Client: The target is the DprA winged helix domain-containing protein from an Acidobacteriota bacterium, possibly just one domain of it: MTSEAFRVLEALAWSERIALSETLPIRRIAAAALGGNDDLAAKVLADLDLEGCLQTDIAGWSSGCLTSKGRAISVTAAVSRA

The starting minibinder is: NDNTTGPNGESTRSSILILIDYFFDLVASTRKKILSGQAKKMSKKAKKEHLKKLKKVRKFLKKFRKEAKKVPAKDVHKVYEKKNLEFAKLV

Predicted starting complex, target first:
């Protein structure tokens, strides 16, 4: 998994802990995690979605959340980088 | 110039600072929702606990931003990795 993918997963996990909503603006958060690069965000989100890390709507990543797999990867990445 | 650390240190710093600013905005907007009464389904206790969490997160983000600006560009990703671990322990 790429460093960009980890950064997106970690940003989503942080957002879950801060926000009140159970669903998140997935693509907006991914773009923020990637320096505002929306095109790169879409490519990274496509990869994460294929890996089973996201639970999103059919219209793309405008709304959704992490799966249990996505949350587990975000936690494991943080611990292993100590 | 941007070439000195490849795609690299300064690009990484800019990305991480943008992300930190996003989190500051999220903290501020979430606090505003709680204080303005837009979180009506939350209990009084849950609101108080969440506001306390937001204060901790905001203080954490101040330190994160300061450190991300201070270190050499090549070390910014190390600051991010360290702060990500610290955030997991914070909340």
């Amino acid at each position: 998994m790429t460093s960009e993918a980890f950064r997106v997963l970690e940003a989503l996990a942080w957002s879950e802990r801060i926000a009140l909503s159970e669903t998140l603006p997935i693509r907006r958060i991914a773009a923020a995690a990637l320096g505002g690069n929306d095109d790169l965000a879409a490519k990274v989100l496509a990869d994460l979605d294929l890996e089973g890390c996201l639970q999103t709507d059919i219209a793309g990543w405008s709304s959704g959340c992490l799966t249990s797999k996505g949350r587990a990867i975000s936690v494991t990445a943080a611990v292993s980088r100590a | 110039n941007d070439n000195t650390t490849g795609p690299n240190g300064e690009s990484t710093r800019s990305s991480i600072l943008i992300l930190i600013d996003y989190f500051f905005d999220l903290v501020a907007s979430t606090r505003k929702k709680i204080l303005s009464g837009q979180a009506k389904k939350m209990s009084k206790k849950a609101k108080k606990e969440h506001l306390k969490k937001l204060k901790k997160v905001r203080k954490f983000l101040k330190k994160f931003r300061k450190e991300a600006k201070k270190v050499p560009a090549k070390d910014v990703h190390k600051v991010y990795e360290k702060k990500n671990l610290e955030f997991a322990k914070l909340v």

Where do they meet?

Consultant: The site is mostly helical, including target Arg7, Glu10, Trp14, Ile18, Ala32 and Arg81, with Leu20 on a loop. All structures here are modeled, so every effect on binding is a prediction.

Client: The first candidate changes binder threonine 12 to tyrosine and phenylalanine 87 to alanine. Thr12 grazes target Arg7; Phe87 rests against target Trp14, Arg17 and Ile18.

Consultant: Predicted affinity falls, so the start remains the running best. Tyr12 meets Arg7, but Ala87 keeps only Trp14, probably being too small to span the patch.

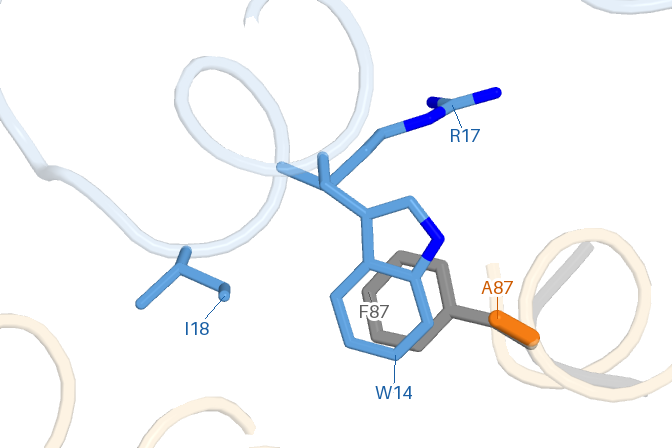
Phenylalanine 87 to alanine beside target Trp14, Arg17 and Ile18, with the old side chain gray, the new orange and target residues blue. Dashes in these pictures mark polar contacts in a single prediction; the text follows the consensus of the predictions, so the two can differ.

Client: What about phenylalanine 23 to valine with leucine 54 to tyrosine? Phe23 contacts target Ala11, Trp14 and Ile18, which Leu54 only brushes.

Consultant: The calculation strongly disfavors them. No reliable binding arrangement emerges, so contacts cannot explain why.

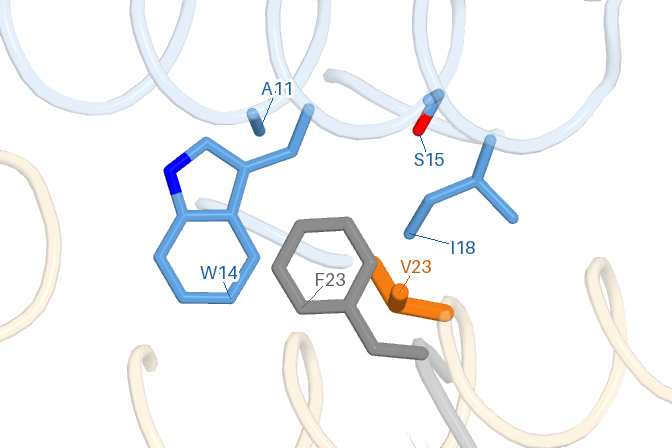
Phenylalanine 23 to valine near target Ala11, Trp14, Ser15 and Ile18.

Client: And phenylalanine 23 to histidine, with lysine 33 to glutamate? Lys33 hardly reaches target Leu20.

Consultant: Predicted affinity rises, making this the running best. His23 keeps the old ring's contacts and hydrogen-bonds to target Ser15, while Glu33 lies against Leu20. A polar ring plausibly suits this spot, though either change could contribute.

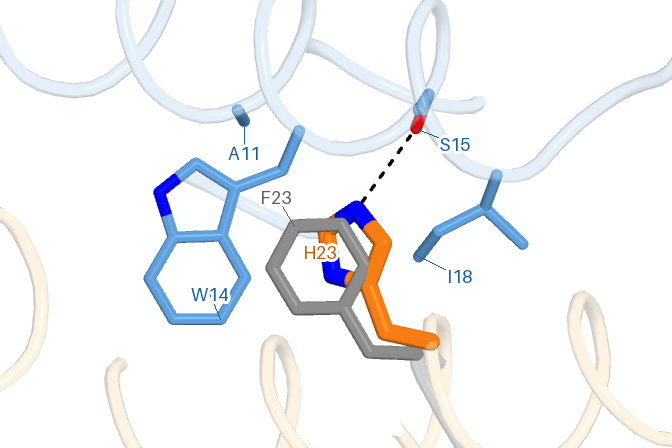
Phenylalanine 23 to histidine amid target Ala11, Trp14, Ser15 and Ile18.

Client: Building on that, asparagine 1 to tyrosine and histidine 50 to phenylalanine? Asn1 has no lasting contact; His50 touches target Leu20 and hydrogen-bonds to the backbone of target Ile18.

Consultant: The pair is disfavored by the calculation. Tyr1 reaches target Glu4, and Phe50 contacts Ile18 and Leu20, but its ring cannot donate the hydrogen bond, a likely cost.

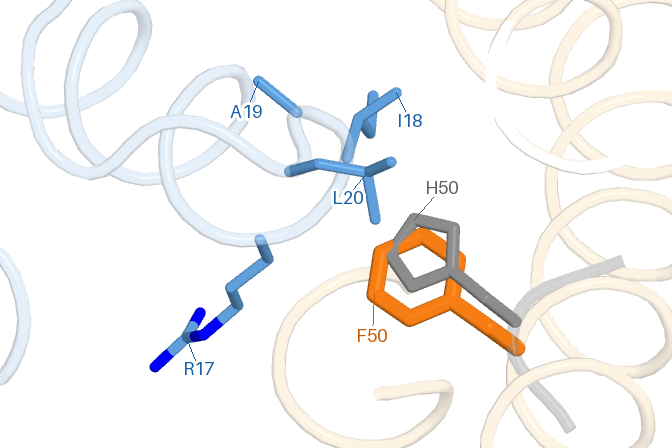
Histidine 50 to phenylalanine beside target Arg17, Ile18, Ala19 and Leu20.

Client: Tyrosine 80 to methionine with glutamate 81 to aspartate? Tyr80 touches target Arg7 and hydrogen-bonds to target Glu10; Glu81 forms a salt bridge with target Arg81.

Consultant: Predicted affinity drops. Asp81 pairs with both arginines, but Met80 retains only Arg7. Losing the hydroxyl that engages Glu10 may outweigh the extra charge pairing.

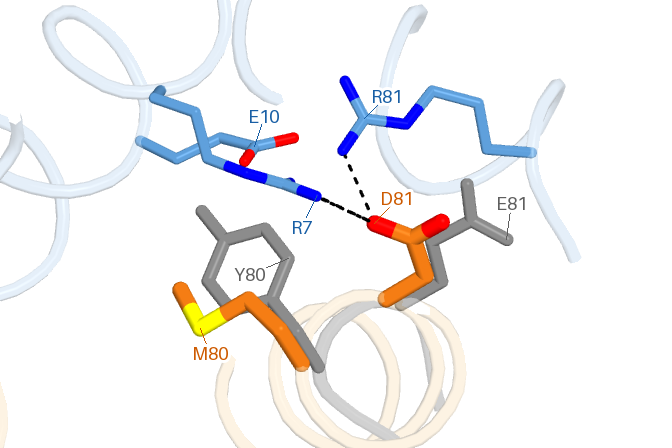
Tyrosine 80 to methionine and glutamate 81 to aspartate, with target Arg7, Glu10 and Arg81.

Client: How about threonine 4 to alanine and serine 11 to methionine? Neither old residue holds a consistent contact.

Consultant: Predicted affinity barely moves, and neither change is kept. Ala4's backbone hydrogen-bonds to target Arg7 and Met11 leans on it, while binder Tyr80 lets go of it, perhaps an even trade.

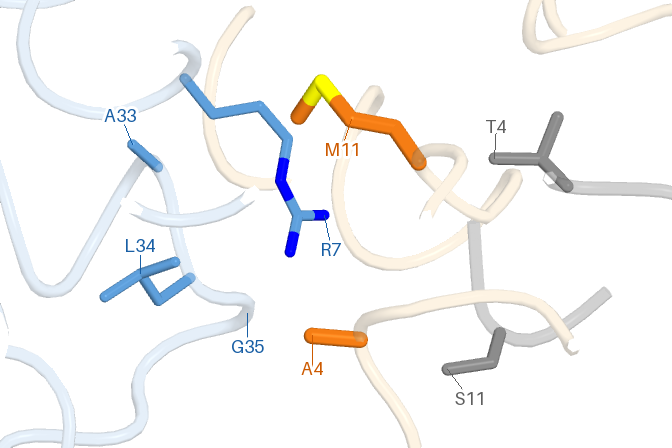
Threonine 4 to alanine and serine 11 to methionine near target Arg7, Ala33, Leu34 and Gly35, with the old binder overlaid on the new pose.

Client: Histidine 23 to valine with histidine 50 to tyrosine? His23 contacts target Ala11, Trp14, Ser15 and Ile18; His50 holds target Ile18 and Leu20.

Consultant: Predicted affinity falls sharply. Tyr50 hydrogen-bonds to the backbone of target Ile18 and Ala19, but Val23 touches only Trp14. I suspect the short valine, which leaves Ser15 without its partner.

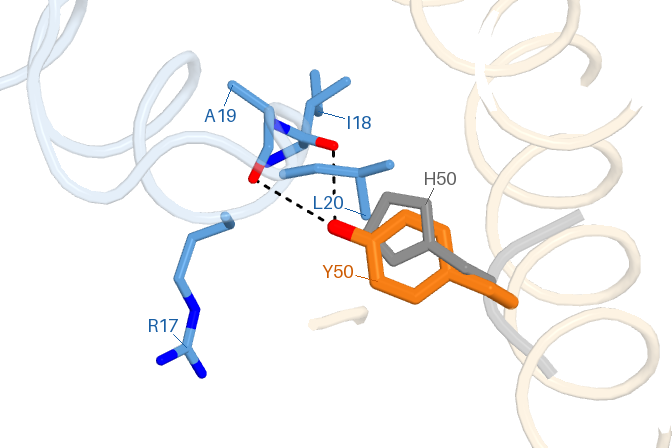
Histidine 50 to tyrosine beside target Arg17, Ile18, Ala19 and Leu20.

Client: Leucine 26 to valine and phenylalanine 60 to isoleucine? Leu26 sits against target Ser15 and Ile18, and Phe60 against target Trp14.

Consultant: These are heavily disfavored by the calculation. The modeled placement is too uncertain to assign contacts or a cause.

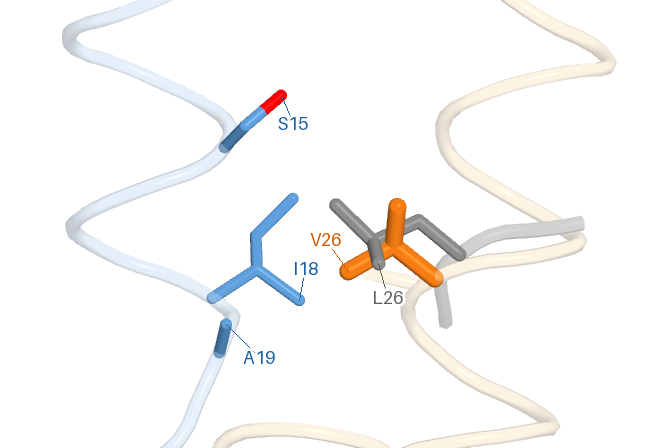
Leucine 26 to valine near target Ser15, Ile18 and Ala19.

Client: Tyrosine 22 to leucine with leucine 85 to isoleucine? Tyr22 covers target Arg28, Ile29 and Ala32; Leu85 covers target Ala78, Val79 and Ala82.

Consultant: Predicted affinity declines. Leu22 misses Arg28, Ile85 makes no stable contact, and binder Glu81 loses its salt bridge. Reach and branching seem to matter, beyond being hydrophobic.

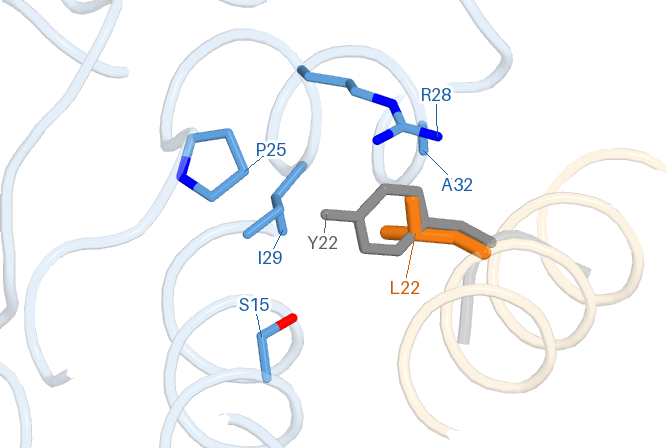
Tyrosine 22 to leucine, with target Ser15, Pro25, Arg28, Ile29 and Ala32.

Client: Histidine 50 to valine and tyrosine 80 to asparagine? The old residues hydrogen-bond to target Ile18 and Glu10, respectively.

Consultant: The fall in predicted affinity is large. Val50 keeps only target Leu20, and Asn80 disengages. Removing two polar anchors together is the likely reason.

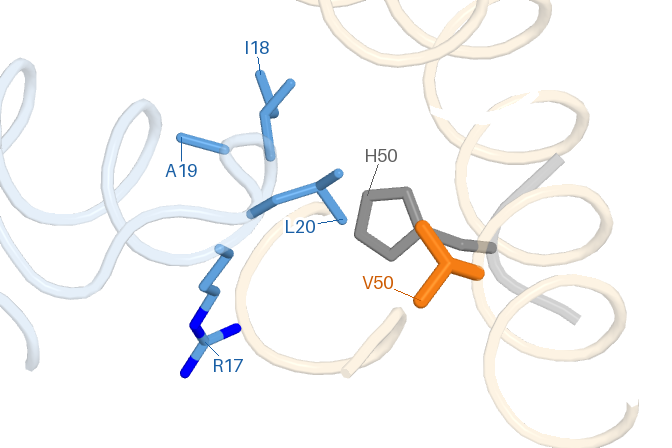
Histidine 50 to valine beside target Arg17, Ile18, Ala19 and Leu20.

Client: Leucine 26 to methionine with phenylalanine 60 to leucine? Again, Leu26 meets target Ser15 and Ile18, and Phe60 meets target Trp14.

Consultant: The calculation strongly disfavors this candidate. Both keep those contacts and Met26 adds target Ile29, but binder Phe64 leaves Trp14 and binder Tyr22 leaves target Arg28. The surrounding fit may be disturbed, though the contacts hardly explain so large a loss.

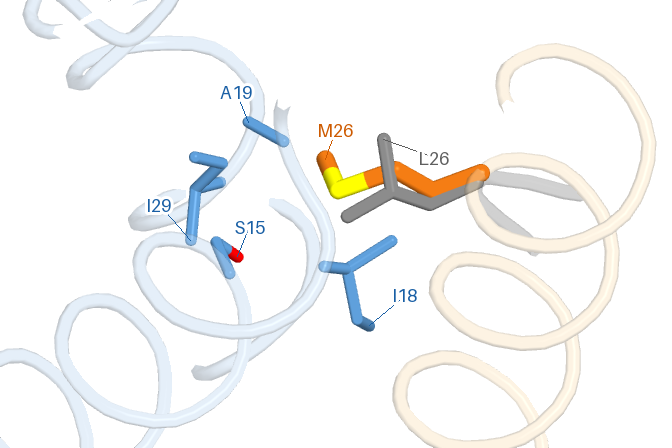
Leucine 26 to methionine among target Ser15, Ile18, Ala19 and Ile29.

Client: Aspartate 2 to serine and glutamate 33 to isoleucine? Asp2 has no regular partner; Glu33 touches target Leu20.

Consultant: Predicted affinity holds about level, so the running best stands. Ser2 stays free and Ile33 also touches Leu20, suggesting that this contact needs no charge.

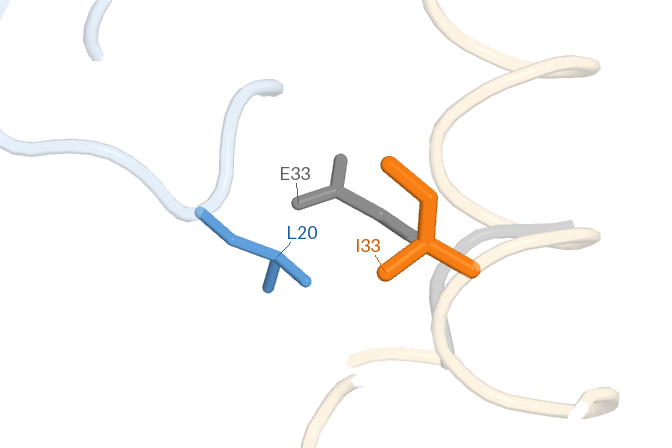
Glutamate 33 to isoleucine beside target Leu20.

Client: Isoleucine 16 to asparagine with phenylalanine 87 to leucine? Ile16 skims target Arg7; Phe87 spans target Trp14, Arg17 and Ile18.

Consultant: Predicted affinity drops steeply. Asn16 makes no lasting contact, Leu87 keeps only Trp14, and binder Phe60 slips off Trp14. As with alanine, the missing ring may matter, though Asn16 could also unsettle the binder's helix.

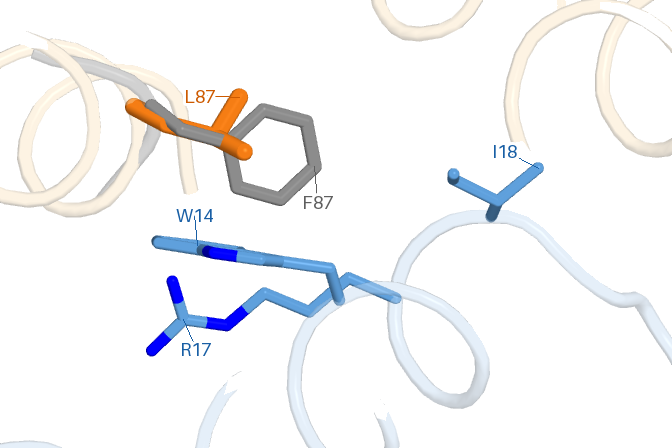
Phenylalanine 87 to leucine beside target Trp14, Arg17 and Ile18.

Client: Histidine 23 to leucine and glutamate 81 to lysine? His23 bonds to target Ser15 within its patch; Glu81 pairs with target Arg81.

Consultant: The calculation disfavors them. Leu23, like valine, touches only target Trp14, and Lys81 finds no partner. Both the lost ring and a positive charge facing arginine could hurt.

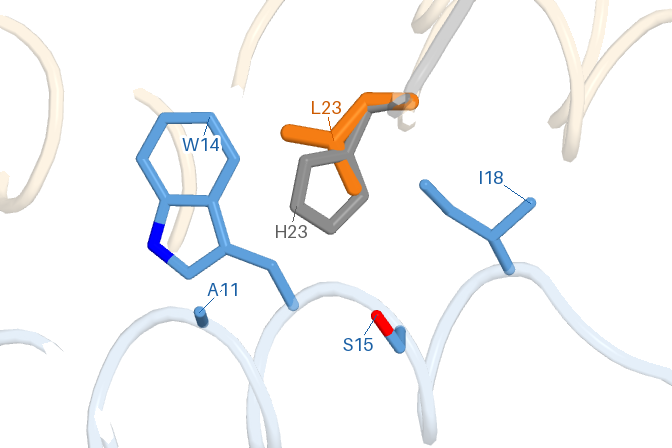
Histidine 23 to leucine amid target Ala11, Trp14, Ser15 and Ile18.

Client: Histidine 50 to tyrosine with glutamate 81 to leucine? His50 holds target Ile18's backbone and Leu20; Glu81 has its salt bridge to target Arg81.

Consultant: This pair is favored by the calculation and becomes the running best. Tyr50 hydrogen-bonds to the backbone of target Ile18 and Ala19 and nestles against Ile18 and Leu20. Leu81 lies against Arg81, so the salt bridge appears dispensable. The changes share the credit, and Tyr50's earlier poor showing probably reflects the accompanying Val23.

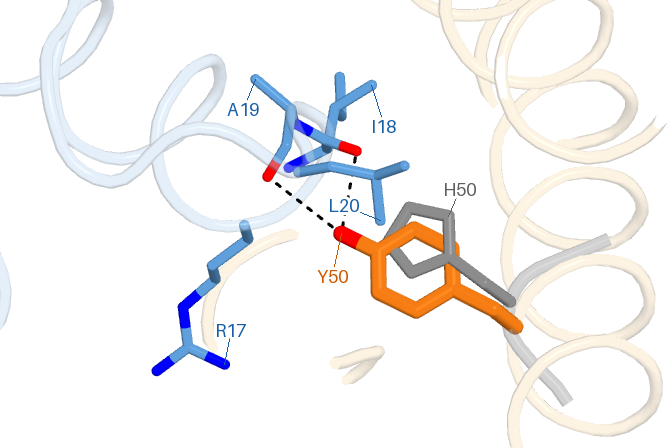
Histidine 50 to tyrosine against target Arg17, Ile18, Ala19 and Leu20.

Client: From there, serine 11 to methionine and tyrosine 22 to phenylalanine? Ser11 has no stable contact; Tyr22 covers target Arg28, Ile29 and Ala32.

Consultant: Predicted affinity is essentially unchanged, and neither is adopted. Met11 meets target Arg7 and Phe22 preserves the tyrosine's contacts, suggesting that the ring matters more than the hydroxyl.

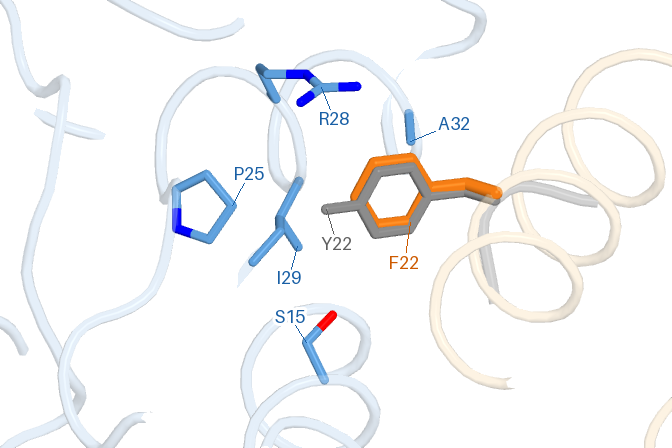
Tyrosine 22 to phenylalanine, with target Ser15, Pro25, Arg28, Ile29 and Ala32.

Client: Threonine 4 to alanine with histidine 77 to aspartate? Thr4 now grazes target Arg7; His77 has no consistent partner.

Consultant: The calculation shows no clear preference, so the running best stays. Ala4 touches target Leu34, Asp77 remains unengaged, and binder Thr5 replaces Asn3 at target Glu4. This loop seems to rearrange with little consequence.

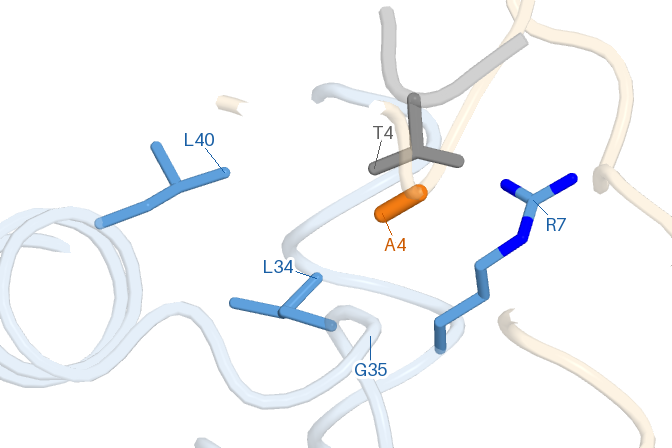
Threonine 4 to alanine near target Arg7, Leu34, Gly35 and Leu40.

Client: Which design comes out best overall?

Consultant: The one carrying His23, Glu33, Tyr50 and Leu81. Its interface is confidently modeled, and its predicted affinity is far above the start's.

Its sequence is: NDNTTGPNGESTRSSILILIDYHFDLVASTRKEILSGQAKKMSKKAKKEYLKKLKKVRKFLKKFRKEAKKVPAKDVHKVYLKKNLEFAKLV

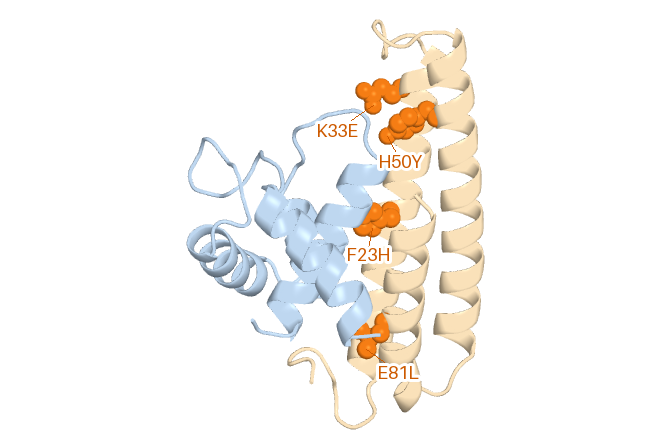
The final complex, with the target pale blue, the binder pale orange and side chains differing from the start as orange spheres.

Client: So what does this target want from a binder?

Consultant: The predictions favor aromatic and hydrophobic cover around target Trp14 and Ile18, from binder Leu26, Phe60, Phe64 and Phe87. They favor rings that also hydrogen-bond: binder His23 to target Ser15, Tyr50 to the target backbone at Ile18 and Ala19, and Tyr80 to target Glu10. On the flanks, they favor an aromatic at binder position 22 and leucine at 85. Leucine suits binder position 81, while 33 accepts glutamate or isoleucine.

Since changes come in pairs, individual effects remain inferences. Still, the predictions argue against swapping those rings for non-aromatic side chains, altering Leu26, removing the hydrogen-bond donor at 50, or placing lysine opposite target Arg81.